Mutating a minibinder against a PaaI family thioesterase

The target, a PaaI family thioesterase from a Chloroflexota bacterium, has this sequence: MTKSEMQPRIQRLLEGEESTSAAWRWLGIKLLEAAPGRTLCVMPVTEEMRNHQGVCHGGFITALADSAMGSALATVLPEGERHMSFDLKLSLMRTVRVGETLRAEGTVLHAGRRTAVGECRLHVDGKLVATASGSFVVHRPEQTD

The starting minibinder has 63 residues: DLNAPRTHREIEKRLESEEVVDGRTIYTYRVVVEIRRGDRVMKRPFRVKIDENGNALLIRRLD

Co-folded model of the target and the binder:
């Protein structure tokens, strides 16, 4: 029986393991689905995310999008390879309010040896509220002999 | 204890469907995983789609 090639970290995130990053725990980000090159993350919008105009601050929406794209990349990167965001762009089309839940669908568009590109579509109640794109630097951990 | 080792095991696996897509068979399973840490036990259900070679095509948390 062929085994999944996804990084074990993705399995732990789906299971809700404590090993999720502190940022994910603080923001309430959860991974709900994974497939090769694609993930679904959710984030409930809390009072702490409210900006001065009473809606969700775009920075938190960007953090969710980054998480969705990064976890999508992890589904196709070999175990031990790391990725770090190089750039992130969010285009916000509808306001998002406290009490709503963002659903972020991360997709890998390109995964090369040193770079990767992802996109993310974000919905609230089935309506598209934002899109994001990002590029990432891919790095294999140094091996010591 | 939050530092207790975590273990997990599959406690249920049920084939829900199979379908042919572009000449390939895709199996859909319901899988329940039991997760233990110290005295805490939780059960988490998943839907898993697997191709005929056993590669995971989708893993979806159901709760």
């Amino acid at each position: 029986m062929t085994k999944s090639e996804m990084q074990p970290r993705i399995q732990r995130l789906l299971e809700g393991e404590e090993s999720t990053s502190a940022a994910w725990r603080w923001l309430g980000i959860k991974l709900l689905e994974a497939a090769p090159g694609r993930t679904l993350c959710v984030m409930p919008v809390t009072e702490e995310m409210r900006n001065h105009q009473g809606v969700c601050h775009g920075g938190f929406i960007t953090a969710l999008a980054d998480s969705a794209m990064g976890s999508a990349l992890a589904t196709v990167l070999p175990e031990g390879e790391r990725h770090m965001s190089f750039d992130l762009k969010l285009s916000l089309m509808r306001t998002v309010r406290v009490g709503e839940t963002l659903r972020a669908e991360g997709t890998v568009l390109h995964a090369g040896r040193r770079t990767a590109v992802g996109e993310c579509r974000l919905h609230v109640d089935g309506k598209l509220v934002a899109t994001a794109s990002g590029s990432f630097v891919v790095h294999r951990p140094e091996q010591t002999d | 204890d939050l530092n207790a080792p975590r273990t997990h095991r599959e406690i249920e696996k049920r084939l829900e469907s199979e379908e042919v897509v572009d000449g390939r068979t895709i199996y859909t399973y319901r899988v329940v995983v039991e997760i233990r840490r110290g005295d805490r036990v939780m059960k988490r259900p998943f839907r898993v789609k697997i191709d005929e070679n056993g590669n995971a095509l989708l893993i979806r948390r159901l709760d």

The site spans a target helix carrying Leu14 and Glu15, the loop after it, and a strand running through Leu32, Glu33 and Ala34. The binder's fourth strand pairs with that strand through backbone hydrogen bonds, while its second and third strands face the helix.

All structures and outcomes here are computed: a predicted interface score, rather than an experiment, decides how each variant fares. Mutations are always in the binder, and each variant is compared with the reference, the best design so far.

The first variant combines p.Phe46Tyr and p.Arg60Leu. Phe46 rests against target Leu14 and Glu15, and Arg60 forms a salt bridge with target Glu33. The pair is far inferior by the score and is discarded. The binder cannot be placed reliably, so contacts offer no explanation, and either mutation could be responsible.

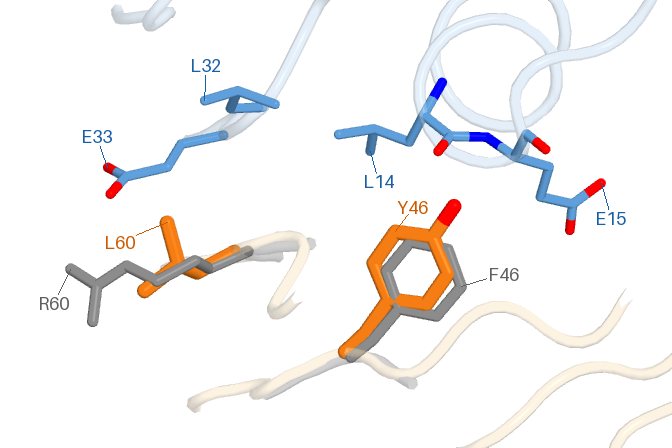
Mutations p.Phe46Tyr and p.Arg60Leu are overlaid on the reference pose, with old side chains gray, new ones orange, and target Leu14, Glu15, Leu32 and Glu33 blue. In every panel, a dashed line is a polar contact in that particular model; the text follows the consensus of the predictions, so the two can differ.

Next, p.Val33Thr adds a hydroxyl at a second-strand position that only grazes target Glu15. The score is essentially unchanged, and the reference stays. Binder Leu58 gains contact with target Glu33, but threonine remains as marginal as the similarly sized valine, which may explain the tie.

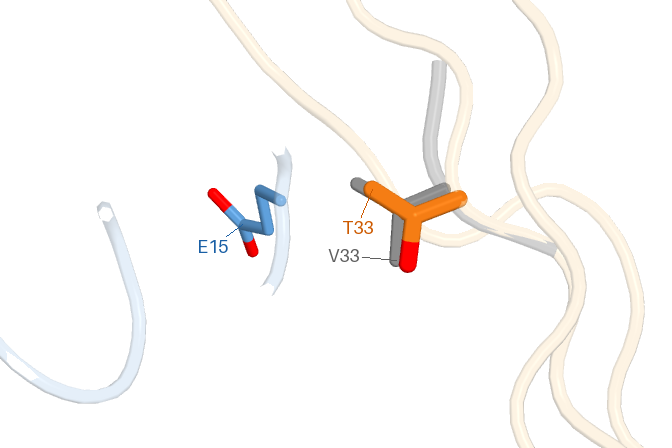
Mutation p.Val33Thr is shown beside target Glu15.

On the fourth strand, p.Arg61Phe replaces an arginine that lies against target Leu32 and shares a backbone hydrogen bond with it. This variant is far inferior, and no dependable pose emerges. Phenylalanine has the same backbone groups, so the loss suggests that the side chain's charge or flexibility matters too.

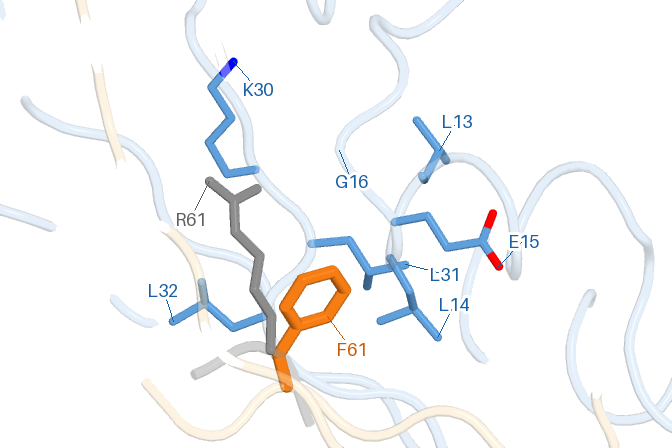
Mutation p.Arg61Phe is shown with target Leu13 to Gly16 and Lys30 to Leu32.

The mutation p.Thr25Ile alters a second-strand residue with no lasting target contact. It scores about level with the reference and is not kept. Isoleucine also stays clear of the target, presumably leaving its added hydrophobic surface nothing to cover.

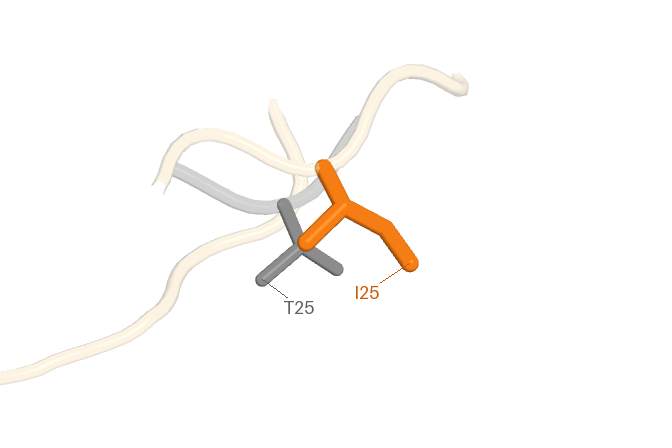
Mutation p.Thr25Ile has no target residue near enough to draw.

The next variant joins p.Phe46Leu, replacing the third-strand ring against target Leu14 and Glu15, with p.Ala56Val, at a loop position that brushes target Pro36. It is superior by the score, and both mutations enter the reference. Leu46 retains target Glu15, while Val56 lightly reaches target Met6, Gln11 and Pro36. Nearby, binder Arg6 trades its salt bridge with target Glu17 for a hydrogen bond to the backbone of Gly16, and binder Val33 settles against target Glu15. A smaller residue at 46 may let the sheet sit differently on the helix, though neither mutation is tested alone.

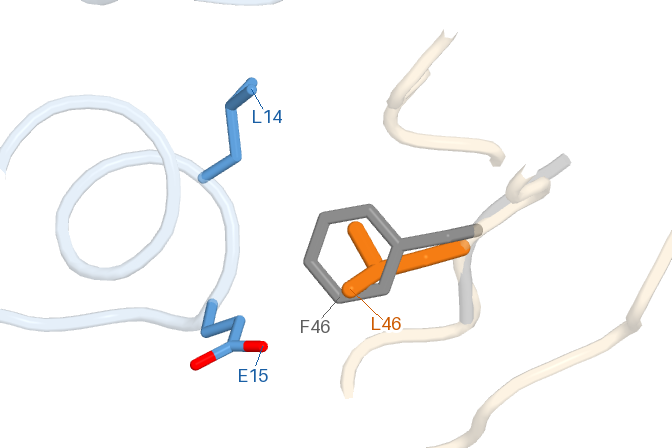
Mutation p.Phe46Leu is shown with target Leu14 and Glu15.

With p.Asn53Asp, a negative charge enters a loop position lacking any stable target contact. The result is comparable to the reference, which stands. Aspartate just skims target Thr2, probably too lightly to matter.

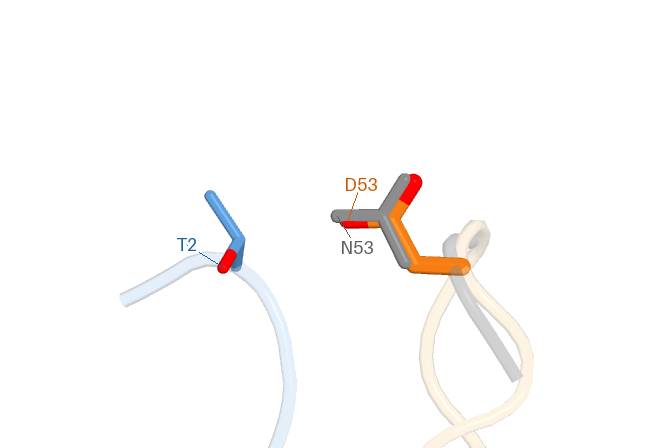
Mutation p.Asn53Asp is shown near target Thr2.

Another variant pairs p.His8Met with p.Arg60Tyr. His8, on the first strand, lies against target Glu15 and Glu17, while Arg60 bridges to target Glu33. By the score it is far inferior. The prediction finds no reliable arrangement, and the two mutations' effects cannot be separated.

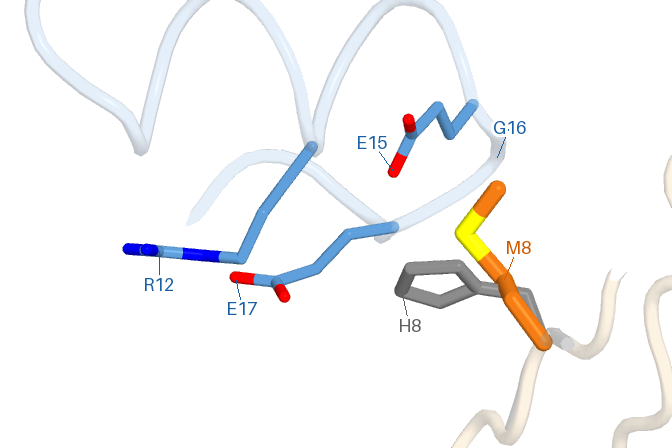
Mutation p.His8Met is overlaid on the reference pose near target Arg12, Glu15, Gly16 and Glu17.

A single mutation, p.His8Val, replaces the same histidine beside target Glu15 and Glu17. It proves inferior. Valine hardly reaches Glu15, and binder Arg37 loses a salt bridge with target Glu18. A short, nonpolar side chain seems a poor match for this acidic patch, where histidine offers both reach and hydrogen bonding groups.

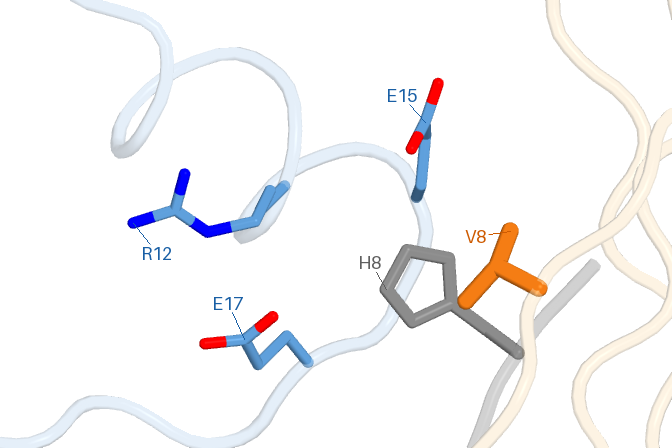
Mutation p.His8Val is shown with target Arg12, Glu15 and Glu17.

In p.Arg61Gln, a neutral amide replaces the arginine, which now touches target Leu14 as well as Leu32. The score rates it far inferior. Glutamine preserves the packing and backbone bond with Leu32 but loses Leu14, and binder Arg6 gives up its bond to target Gly16. Strand pairing alone appears insufficient, with arginine's length or charge likely contributing.

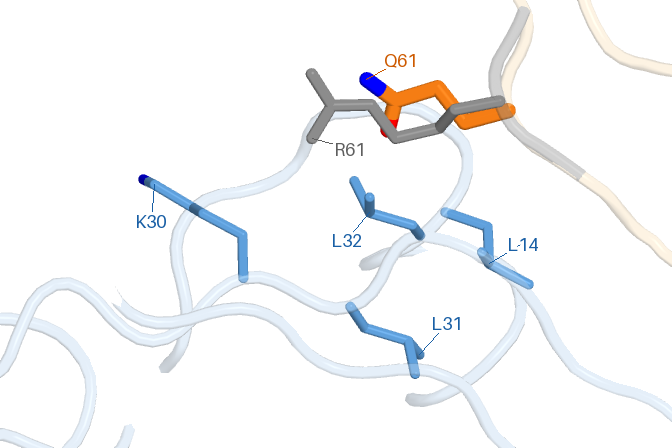
Mutation p.Arg61Gln is shown with target Leu14, Lys30, Leu31 and Leu32.

On the same strand, p.Ile59Val trims a carbon from a residue that contacts target Gln11 and Leu14 and pairs with the backbone of target Ala34. This variant is inferior. Valine keeps the backbone bond but meets target Ile10 in place of Gln11 and Leu14. Isoleucine probably fills the space between the target's helix and strand better.

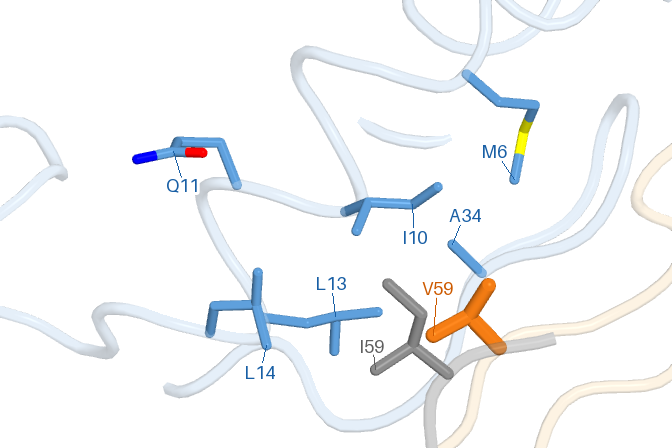
Mutation p.Ile59Val is shown with target residues including Ile10, Gln11, Leu14 and Ala34.

Then come p.Arg44Trp and p.Arg60Lys. Third-strand Arg44 donates a hydrogen bond to the backbone of target Leu14, and Arg60 pairs with target Glu33. The combination is far inferior, with no trustworthy pose. Arginine suits the exposed carbonyls at a helix end, and a bulky ring may not, but the lysine could share the blame.

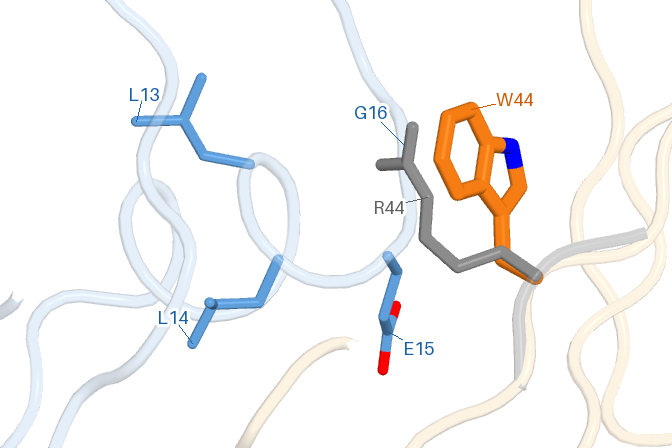
Mutation p.Arg44Trp is shown with target Leu13 to Gly16.

The mutations p.Arg6Pro and p.Arg60Glu remove a loop arginine bonded to the backbone of target Gly16 and the arginine facing target Glu33. Together they are inferior by the score. The binder shifts, Pro6 makes no sustained contact, and Glu60 sits close to the like charge of target Glu33. Both the lost hydrogen bond and repulsion are plausible costs.

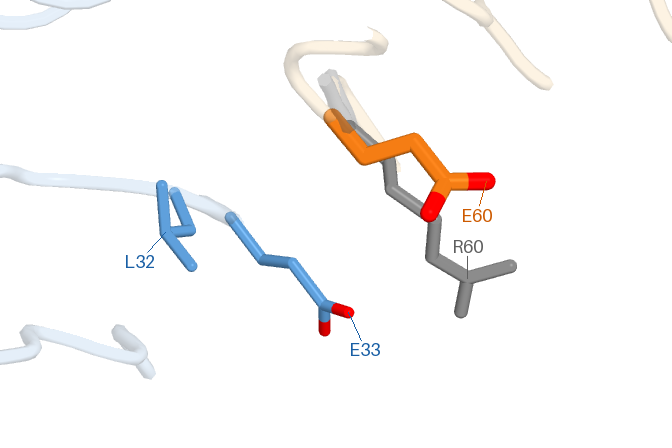
Mutation p.Arg60Glu is shown with target Leu32 and Glu33.

Next, p.Val56Thr accompanies p.Leu58Ile. Val56 lightly meets target Met6, Gln11 and Pro36, and fourth-strand Leu58 leans on target Glu33. The outcome is an inferior score. Thr56 retains only its slight touch on Pro36, Ile58 adds target Ala35, and binder Asn55 leaves target Lys3. Polarity at 56 or altered branching at 58 might disturb the fit.

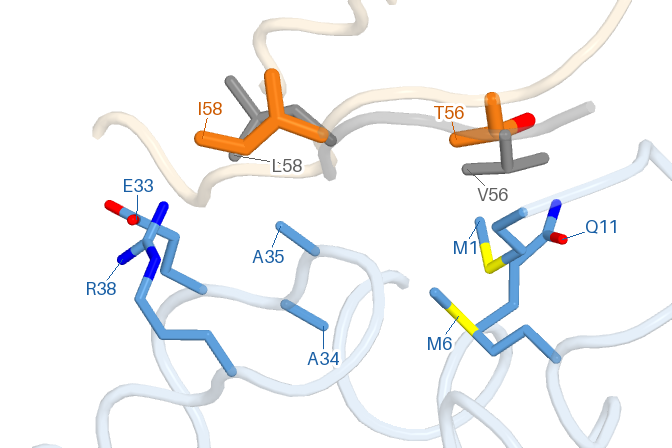
Mutations p.Val56Thr and p.Leu58Ile are shown with target residues including Met6, Gln11, Glu33 and Ala35.

Both p.Arg60Lys and p.Arg61Lys conserve positive charge, the first opposite target Glu33 and the second against target Leu14 and Leu32. The variant is inferior to the reference. Lys60 touches Glu33 without a salt bridge, while Lys61 keeps the old contacts and adds a hydrogen bond to the backbone of target Leu31. Charge alone apparently does not reproduce arginine at one or both positions.

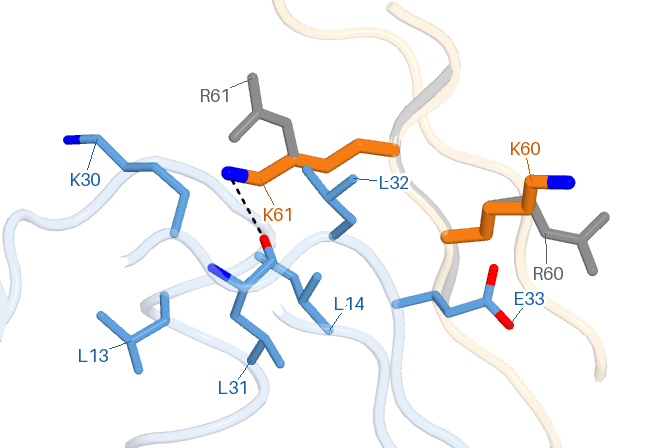
Mutations p.Arg60Lys and p.Arg61Lys are shown with target Leu13, Leu14 and Lys30 to Glu33.

On the second strand, p.Val33Thr is now combined with p.Arg37Gln. In this reference Val33 presses on target Glu15, and Arg37 forms a salt bridge with target Glu18. The pair is superior by the score and is carried forward. Thr33 hydrogen bonds to the backbone of Glu15, Gln37 only grazes Glu18, and binder Arg44 gains a bond to the backbone of target Leu13. Threonine made no difference earlier, so its hydroxyl may help only once it sits close enough, although the gain could also come from Gln37.

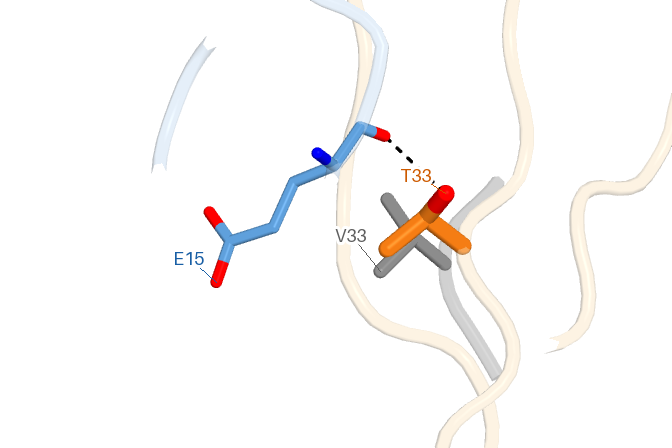
Mutation p.Val33Thr is shown with target Glu15.

Made on its own, p.Arg60Leu replaces the arginine that packs against target Glu33 and forms a salt bridge with it. The variant is superior and becomes the reference. Leucine keeps the packing, and the pose shifts: binder Arg6 and His8 gain hydrogen bonds to target Glu15, and His8 moves from target Gly16 and Glu17 toward Arg12. The salt bridge is dispensable here, and releasing it may allow a better fit at the helix. This casts suspicion on Tyr46 in the first variant, though the surrounding sequence has since changed.

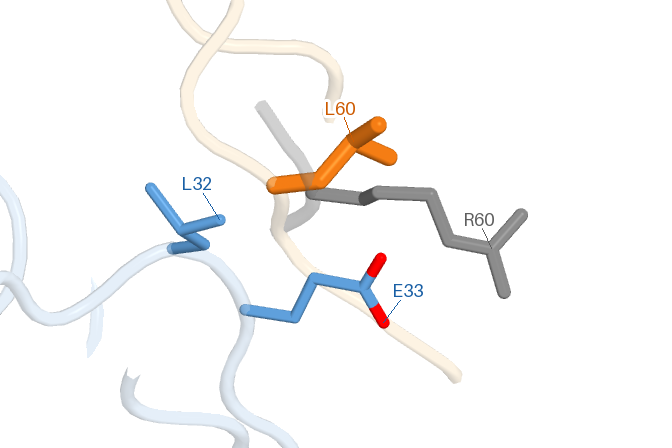
Mutation p.Arg60Leu is shown with target Leu32 and Glu33.

A further variant carries p.Lys49Glu and p.Ile59Val. Third-strand Lys49 has no persistent target contact, whereas Ile59 now nestles against target Ile10 and Leu14. By the score it is far inferior. Glu49 stays out of contact, and Val59 keeps both neighbors and its backbone bond, but packing is lost between binder His8, Arg44 and Val48 and target Arg12, Glu15 and Gln7, respectively. Valine was unfavorable before, and added negative charge may also hurt near an acidic site, but the local contacts do not explain so large a drop.

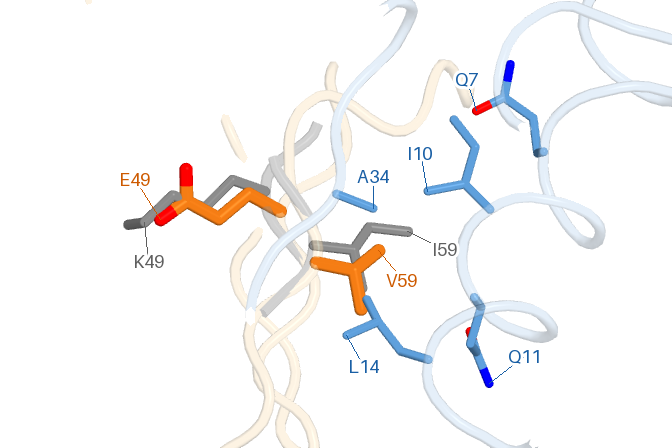
Mutations p.Lys49Glu and p.Ile59Val are shown with target Gln7, Ile10, Gln11, Leu14 and Ala34.

The best design carries p.Val33Thr, p.Arg37Gln, p.Phe46Leu, p.Ala56Val and p.Arg60Leu. It is far superior to the start by the score, and its interface is confidently predicted. Its sequence is: DLNAPRTHREIEKRLESEEVVDGRTIYTYRVVTEIRQGDRVMKRPLRVKIDENGNVLLILRLD

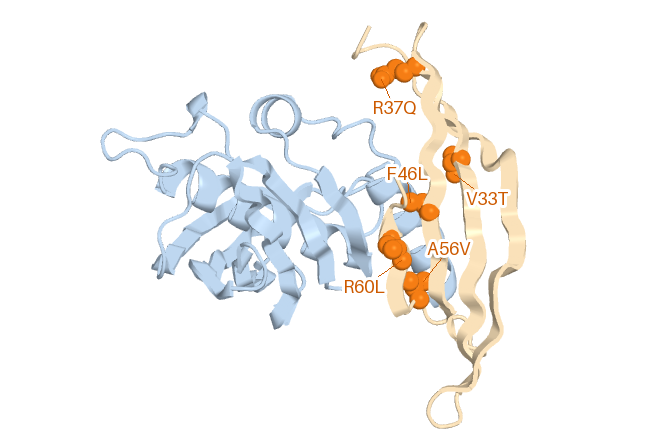
The final complex shows the target in pale blue and the binder in pale orange, with mutated side chains as orange spheres.

Against this target, the predictions favor a binder strand whose backbone pairs with target Ala34 and Leu32, through positions 59 and 61. They prefer isoleucine at 59, against target Ile10 and Leu14, and arginine at 61, which in the final model also forms a salt bridge with target Glu18. Between them, leucine at 60 can cover target Glu33 without matching its charge.

Around target Glu15 at the helix end, they favor hydrogen bond donors: binder Arg6, His8, Thr33 and Arg44. Moderately sized hydrophobic residues, binder Leu46 and Val56, lie along the helix. Within these two groups only His8 is supported by a single mutation, while the others rest on paired changes and modelled contacts.

The predictions disfavor valine at binder positions 8 and 59, and phenylalanine or glutamine at 61. Less certainly, they argue against proline at 6, tryptophan at 44, tyrosine at 46 and an acid facing target Glu33. Single changes at the outlying binder positions 25 and 53 bring no predicted benefit.